The binder covers a patch of the Blumeria graminis f. sp. tritici protein Bgt-51539 where exposed hydrophobic side chains and loop backbone lie between polar helices. Structures and binding outcomes here are all computed predictions, not measurements.

Target sequence: MKICREWAKAHLNWTYEDWTSVLWTDETWVEDGRHSREWVTRSTSQEYNADCVGEKSKNRVGWMFWGCFAGPDKGHCLFWEKEWGSINSQKYCEKIVTLIDGMVSMRPWLSVMQDNAPAHTAAITMDDVIQRLIQPIFWPTNSPDLNPIEAVWNRMKDHIQRHHPNLGCGKQQTQDSLRDSVKEAWDSVSSEDLVRLIQGMPARCQAVVDADGGPT

Starting binder, two helices followed by a loop and a short tail: RLSRREERAERMAELRRLKDELEAERARRGTDAKPVITRALGGLYRNPHAPDLAALDRAIRRLKRAL

The predicted pose of the binder on its target:
Amino acid sequence: MKICREWAKAHLNWTYEDWTSVLWTDETWVEDGRHSREWVTRSTSQEYNADCVGEKSKNRVGWMFWGCFAGPDKGHCLFWEKEWGSINSQKYCEKIVTLIDGMVSMRPWLSVMQDNAPAHTAAITMDDVIQRLIQPIFWPTNSPDLNPIEAVWNRMKDHIQRHHPNLGCGKQQTQDSLRDSVKEAWDSVSSEDLVRLIQGMPARCQAVVDADGGPT
Amino acid sequence: RLSRREERAERMAELRRLKDELEAERARRGTDAKPVITRALGGLYRNPHAPDLAALDRAIRRLKRAL
């Protein structure tokens, strides 16, 4: 909370140009529409209805999805392949930092926002980032309210629910079918949507400061 | 007059040019440039904010001194 407020204060004077010079990045786990929006736990319904219990099964159909955008422009996206295993610092550098590198090379004024996951902050990753001249902005802990890419995830999840409403409702969704739905949802996010999210950043930072570092 | 983005792009291009030159120089000596680059640029990576132009200029001066 204190770190989130301090970060917001430090960015209160950022202009629209400043905010559009950030490459926002994040990973999200996407599964059938029921799990992608909210979890409902009911003690009596676990035996009869999955709506009441969050599904924690290792065998659930899902994708770890990485995406990014800067200003009005979507960047690369990436589905994390099962054969790559868990995201560790070596794979993060090989698969994601290389994509970031390509985008920063084309637009060298960009700074890159990423959260503080262990793979992102590992010494190997930081060395790679330094050697590539990638300029990170470190994400304040527990600050989902500040990252505009969270709103992109929510818009994608809403899109999937509207266009694929039978997810998890008696039809078996394949890994490939979910992948296609996620890509369709990503492609549906417009430049206008992204501009609107970025235009909201000053108000979001001010709201965090006004709430003394709490949720906005 | 250059925009803030153009000023940043110029500094990043200069940083890349100096880094490449340092790497070539250390390769001719058979030594690893990575620790020197990390020392010169590490300050850009120690705080939660994007570096301003002054920070980039300091990093440029550090790379020049390492040559």
């Amino acid at each position: 909370m204190k770190i989130c407020r301090e970060w917001a204060k430090a960015h209160l004077n950022w202009t629209y140009e400043d905010w559009t010079s950030v490459l926002w990045t994040d990973e999200t786990w996407v599964e059938d529409g029921r799990h992608s929006r909210e979890w409902v736990t009911r003690s009596t319904s676990q035996e009869y209805n999955a709506d009441c219990v969050g599904e924690k099964s290792k065998n659930r159909v899902g994708w770890m999805f990485w995406g990014c955008f800067a200003g009005p422009d979507k960047g690369h996206c990436l589905f994390w392949e099962k054969e790559w295993g868990s995201i560790n610092s070596q794979k993060y550098c090989e698969k994601i930092v290389t994509l970031i590198d390509g985008m920063v090379s084309m637009r060298p004024w960009l700074s890159v926002m990423q959260d503080n996951a262990p793979a992102h902050t590992a010494a190997i990753t930081m060395d790679d980032v330094i050697q590539r001249l990638i300029q990170p902005i470190f994400w304040p802990t527990n600050s989902p309210d500040l990252n505009p890419i969270e709103a992109v995830w929510n818009r994608m999840k809403d899109h999937i629910q509207r266009h694929h409403p039978n997810l998890g409702c008696g039809k078996q969704q394949t890994q490939d079918s979910l992948r296609d739905s996620v890509k369709e949802a990503w492609d549906s996010v417009s430049s206008e949507d992204l501009v609107r999210l970025i235009q909201g950043m000053p108000a979001r930072c001010q709201a965090v400061v006004d709430a003394d570092g709490g949720p906005t | 007059r250059l925009s803030r983005r153009e000023e940043r792009a110029e500094r990043m291009a200069e940083l890349r040019r100096l880094k490449d030159e340092l790497e070539a120089e250390r390769a001719r000596r058979g030594t690893d440039a990575k620790p020197v680059i990390t020392r010169a640029l590490g300050g850009l990576y120690r705080n939660p904010h994007a570096p301003d132009l002054a920070a980039l200029d300091r990093a440029i001066r550090r790379l020049k001194r390492a040559l």

Every change is to the binder, and the residues it contacts belong to the target.

## Round 1: Y45W and P48F

Y45, in helix 2, lies against target M126, V129, I130 and I134 through P136, hydrogen-bonding to Q135 and the I134 backbone. Loop residue P48 grazes target W7, I137 and F138. The variant is expected to be a much weaker binder. W45 loses the Q135 hydrogen bond and F48 shifts to Q135, while binder L15, K34 and I37 lose contacts. The larger rings may unseat the helices.

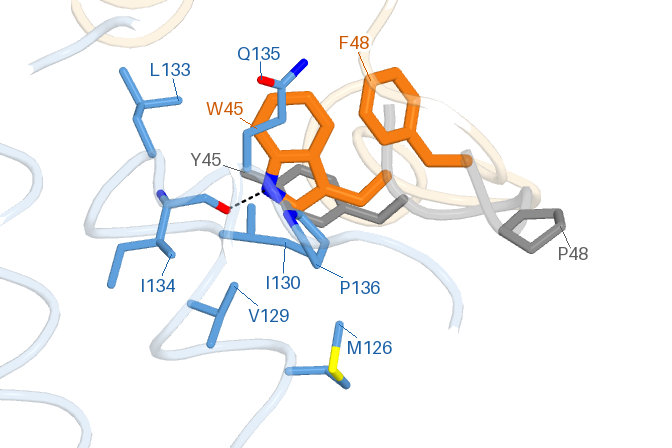
Y45W and P48F near target I130 and I134 through P136, with old side chains gray, new ones orange and target residues blue. Throughout, dashed lines are the polar contacts of just the one model drawn; the text goes by what most predictions agree on, which may be fewer bonds.

## Round 2: R16Q and P51K

R16, in helix 1, touches target L133 and hydrogen-bonds to the R132 backbone; loop residue P51 meets Q135. Much weaker binding is expected, and no reliable complex emerges. Glutamine may lack the reach, or the loop may need proline's stiffness.

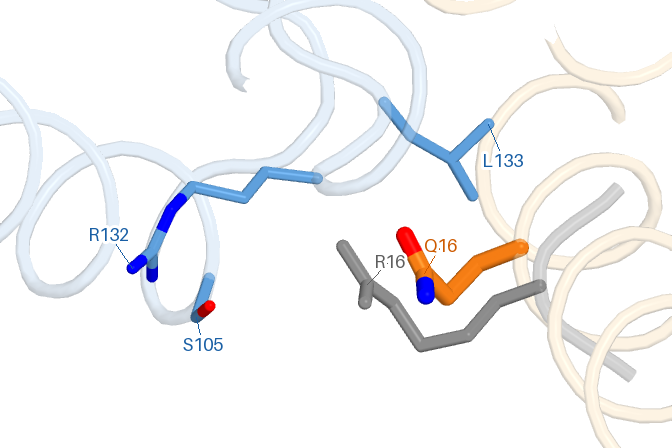
R16Q, overlaid on the earlier pose, near target R132 and L133.

## Round 3: R8H and I37S

R8 in helix 1 rests against target W109, and I37 in helix 2 against Q131. This pair is expected to make a much weaker binder. Its placement is uncertain, but both replacements are shorter and plausibly cover less surface.

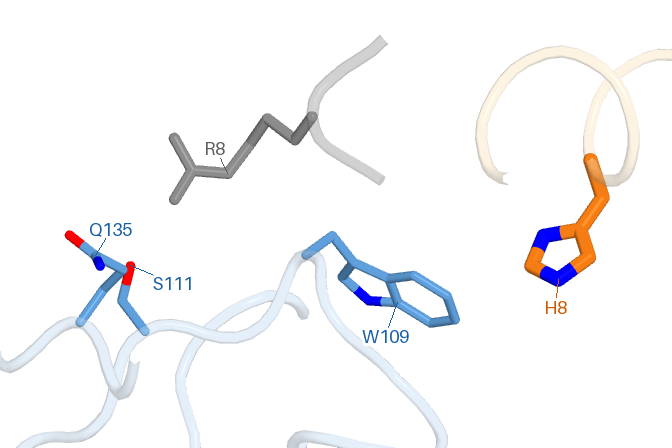
R8H, overlaid on the earlier pose, near target W109.

## Round 4: I37V and L41G

These helix 2 neighbors touch target Q131 and I130, respectively. Predicted binding falls steeply, with no dependable pose. Both changes remove hydrophobic bulk, and glycine may also loosen the helix.

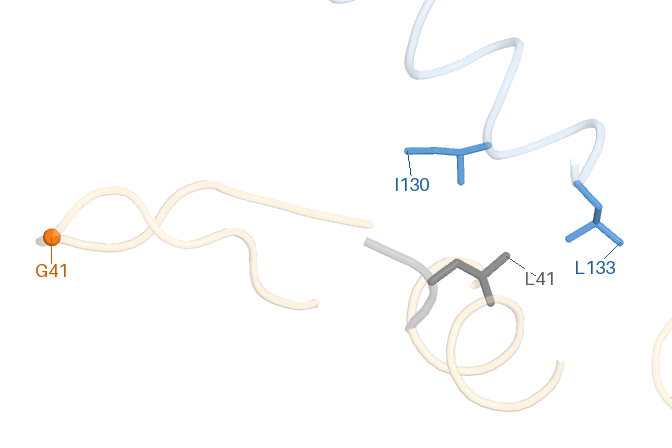
L41G, overlaid on the earlier pose, near target I130 and L133.

## Round 5: K19N and A50I

K19, in helix 1, lies along target Q131 and L133 and hydrogen-bonds to the Q131 backbone. Loop residue A50 touches I137. A weaker binder is expected. I50 adds contacts with target W14 and S111, but the short N19 loses the hydrogen bond, which may outweigh them.

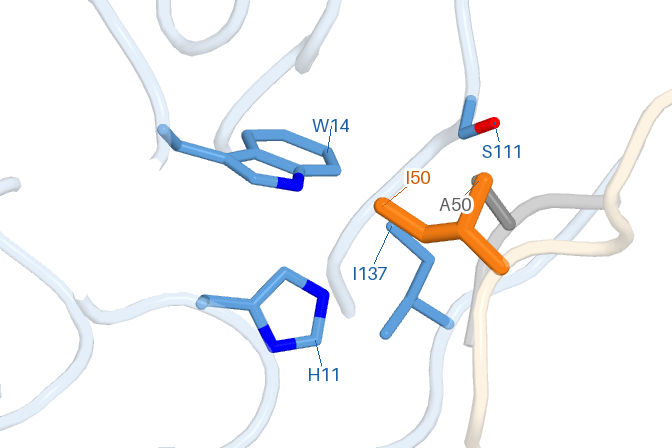
A50I near target W14, S111 and I137.

## Round 6: L41F and Y45W

L41 and Y45 sit a helical turn apart and share target I130. The result is expected to be a much weaker binder. No trustworthy pose is found; two enlarged side chains may crowd this spot.

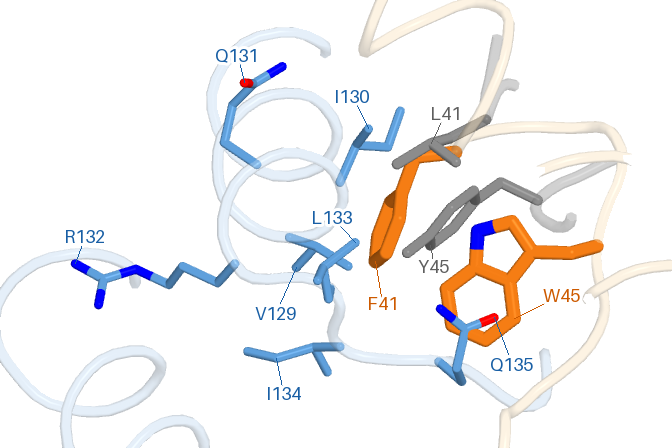
L41F and Y45W, overlaid on the earlier pose, near target V129 through Q135.

## Round 7: T38N and A50L

T38, in helix 2, hydrogen-bonds to target Q131, while A50 touches I137. The variant is expected to bind about as well as the running best, which remains the starting design. N38 preserves the hydrogen bond. L50 adds target S111, perhaps offset by binder P51 leaving Q135.

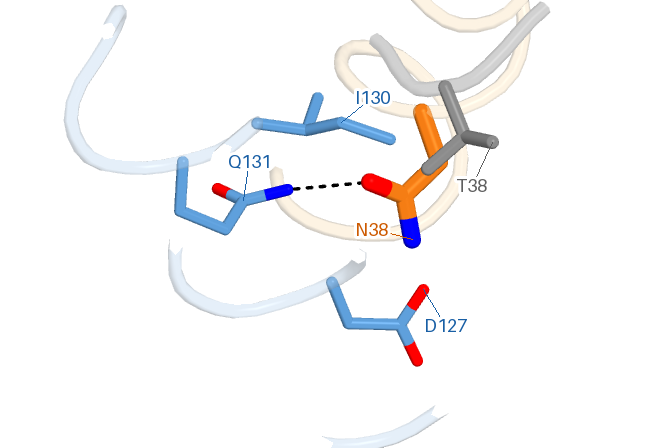
T38N near target D127, I130 and Q131.

## Round 8: Y45K and P51D

Y45 and P51 both contact target Q135, the tyrosine as part of a broad footprint. The expectation is a much weaker binder, without a credible pose. Charges probably suit this largely nonpolar patch poorly.

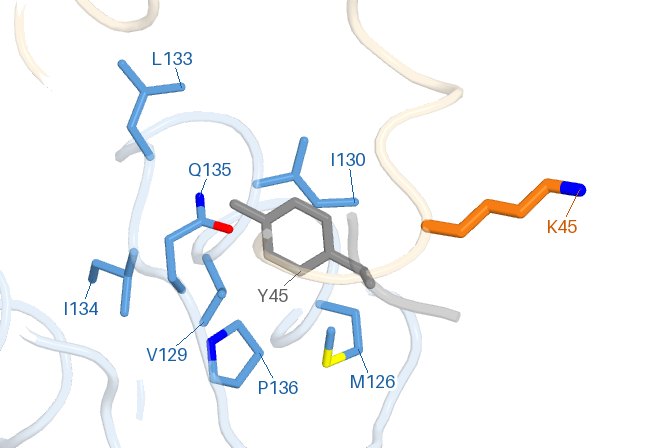
Y45K, overlaid on the earlier pose, near target I130 and I134 through P136.

## Round 9: L15I and K19R

Both helix 1 residues touch target L133, and K19 also engages Q131. These conservative changes are expected to give a weaker binder. Both still reach L133 and R19 keeps the backbone hydrogen bond, but it no longer lies along Q131. Binder M12 and P51 also lose contacts, suggesting that exact shape matters.

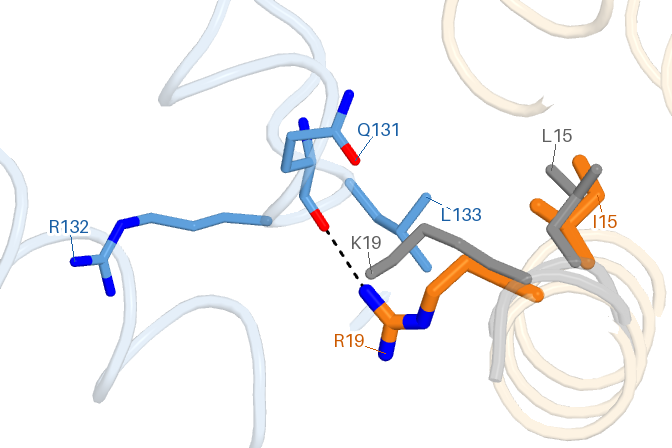
L15I and K19R near target Q131, R132 and L133.

## Round 10: A13N and A50I

A13, in helix 1, has no steady target contact; A50 touches I137. This variant is expected to be a stronger binder and becomes the running best. N13 only brushes target P108, while I50 spans W14, S111 and I137. That wider hydrophobic contact is a plausible cause, and points to K19N as the problem in round 5, though A50I is never tested alone.

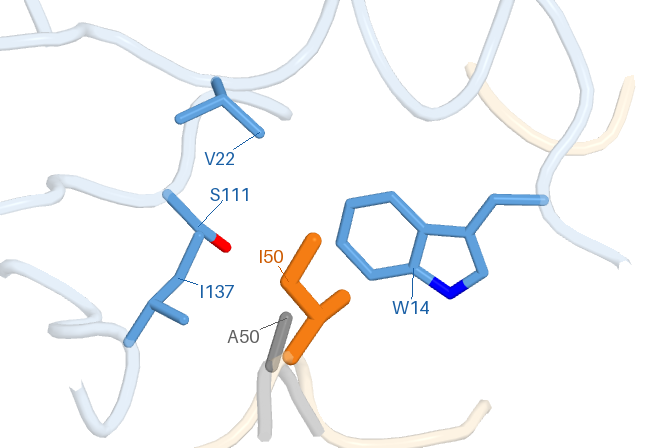
A50I near target W14, V22, S111 and I137.

## Round 11: N13D and Y45L

N13 skims target P108. Y45 covers V129, I130 and I134 through P136, hydrogen-bonding to the I134 backbone. A much weaker binder is expected. D13 still skims P108, but L45 reaches only M126, I130 and P136 and loses the hydrogen bond. Hydrophobicity alone seems unable to replace tyrosine, although the added charge may contribute.

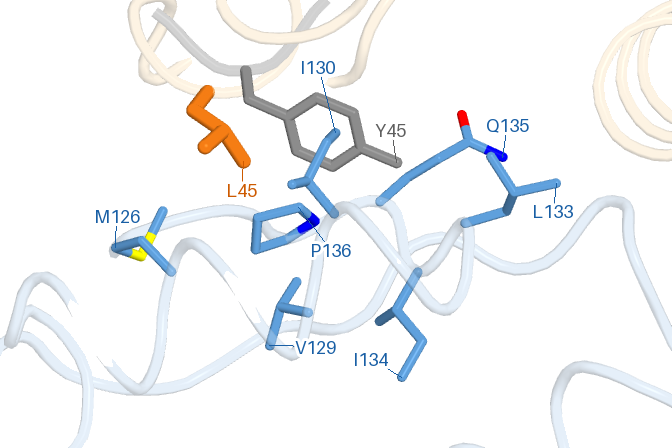
Y45L near target M126, I130 and P136.

## Round 12: K34L and I50N

K34, in helix 2, touches target Q131 and hydrogen-bonds to it through its own backbone. I50 covers W14, S111 and I137. Binding is expected to weaken. L34 keeps the contact without the bond, and N50 trades its nonpolar contacts for a hydrogen bond to S111, probably a poor exchange. Binder I37 and T38 also let go of Q131.

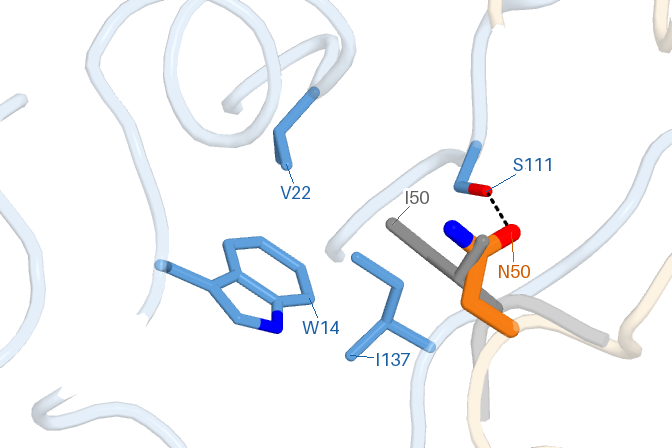
I50N near target W14, S111 and I137.

## Round 13: R5Q and K34R

R5, in helix 1, touches target E17 and W109 and hydrogen-bonds to E17, T20 and S21. K34 engages Q131. The pair is expected to make a stronger binder, and both changes join the running best. Q5 retains the network and adds a hydrogen bond to W109, while R34 adds a salt bridge to target D127. Either could explain the gain.

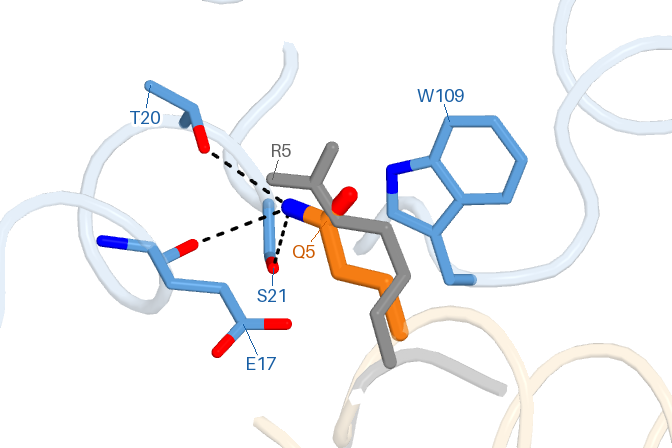
R5Q near target E17, T20, S21 and W109.

## Round 14: K19E and R34K

K19 hydrogen-bonds to the target's Q131 backbone, and R34 pairs with D127. This design is expected to be a much weaker binder. E19 retains only L133, and K34 loses the salt bridge. Glutamate cannot donate a hydrogen bond to a backbone carbonyl, so both changes plausibly cost something.

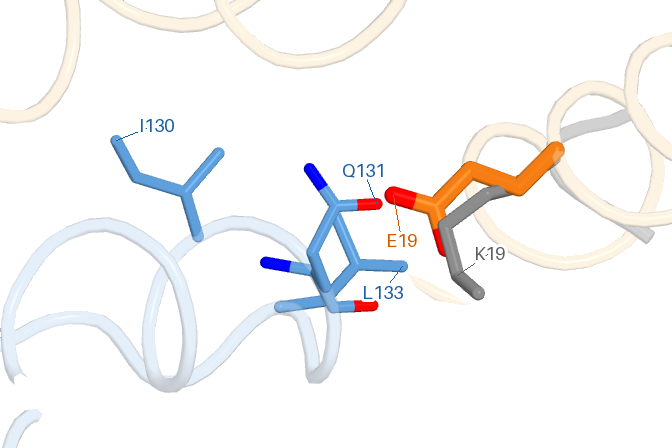
K19E near target Q131 and L133.

## Round 15: A9G and L41E

A9, in helix 1, touches target P108; L41 touches I130. Far weaker binding is expected, and the pose is unresolved. Glycine may destabilize the helix, while glutamate would put a charge against a hydrophobic side chain.

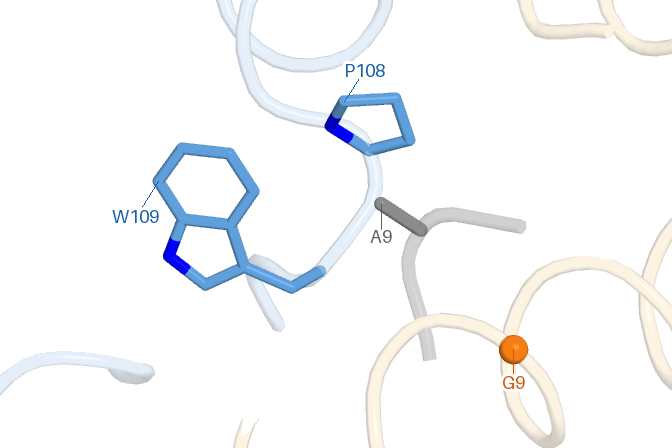
A9G, overlaid on the earlier pose, near target P108 and W109.

## Round 16: R4P and H49T

R4, early in helix 1, hydrogen-bonds through its backbone to target E17. Loop residue H49 makes a backbone-to-backbone hydrogen bond with P136. A stronger binder is expected, and it becomes the running best. P4 now rests against E17, T49 keeps the P136 bond, and binder I50 gains target D18. These modest differences do not clearly explain the improvement.

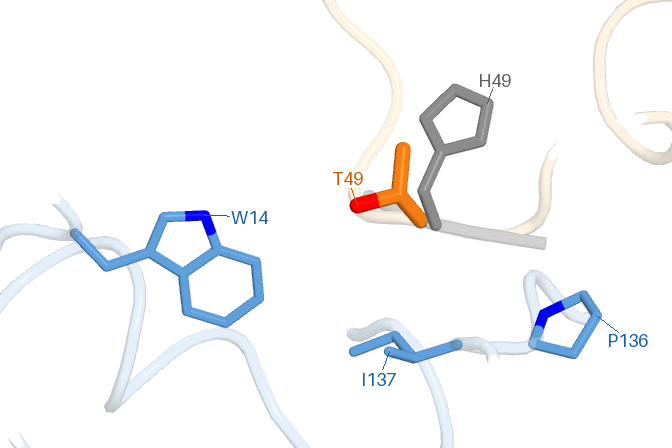
H49T near target W14, P136 and I137.

## Round 17: K19F and P48H

K19 engages target Q131 and L133. P48 now lies against P136 and I137, its backbone hydrogen-bonded to that of F138. The variant is expected to be a much weaker binder and has no convincing pose. Phenylalanine lacks lysine's hydrogen-bond donor, and histidine may relax the loop.

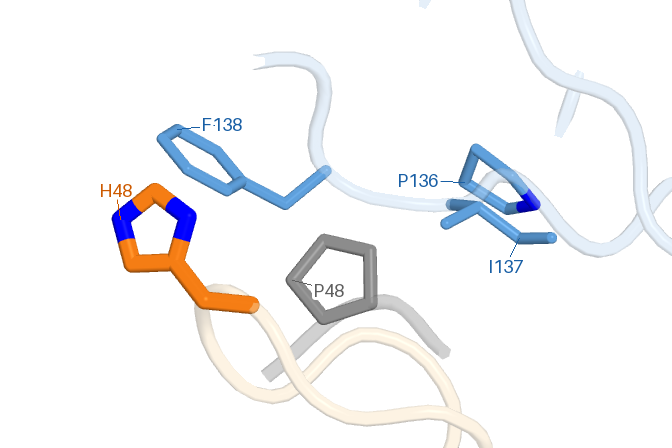
P48H, overlaid on the earlier pose, near target P136, I137 and F138.

## The final design

The best design overall comes from round 16 and carries R4P, R5Q, A13N, K34R, H49T and A50I. It is predicted to bind far more strongly than the start, through a confidently modeled interface.

Final binder: RLSPQEERAERMNELRRLKDELEAERARRGTDARPVITRALGGLYRNPTIPDLAALDRAIRRLKRAL

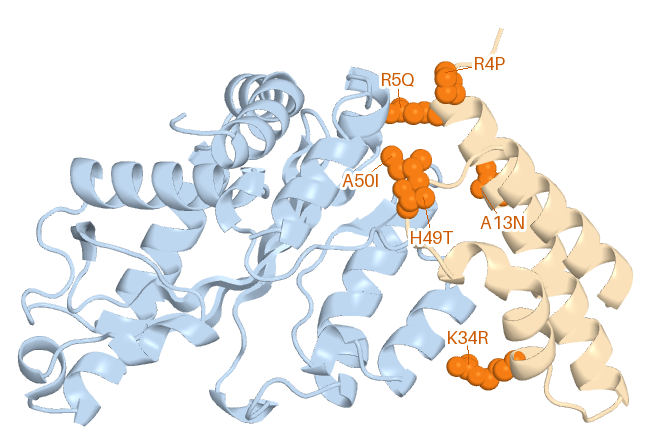
The final complex, with the target pale blue, the binder pale orange and changed side chains as orange spheres.

## What the target wants

Because changes come in pairs, single-position preferences remain inferences. The predictions favor a nonpolar center, with binder M12, L15, L41 and Y45 covering target I130 and L133 through P136. Tyrosine at 45 supplies both a broad ring and hydrogen bonds.

Around that center, they favor polar side chains with the right reach: binder R16 and K19 for the target backbone at R132 and Q131, R34 for D127, and Q5 for E17, T20, S21 and W109. Binder R8 covers target W109, while I37 and T38 hold Q131. In the binder's loop, they favor prolines at 48 and 51 and a hydrophobic isoleucine at 50, beside target W14.

The predictions disfavor glycine in the helices, charges or larger rings at binder positions 41 and 45, and every tested replacement of K19, even arginine.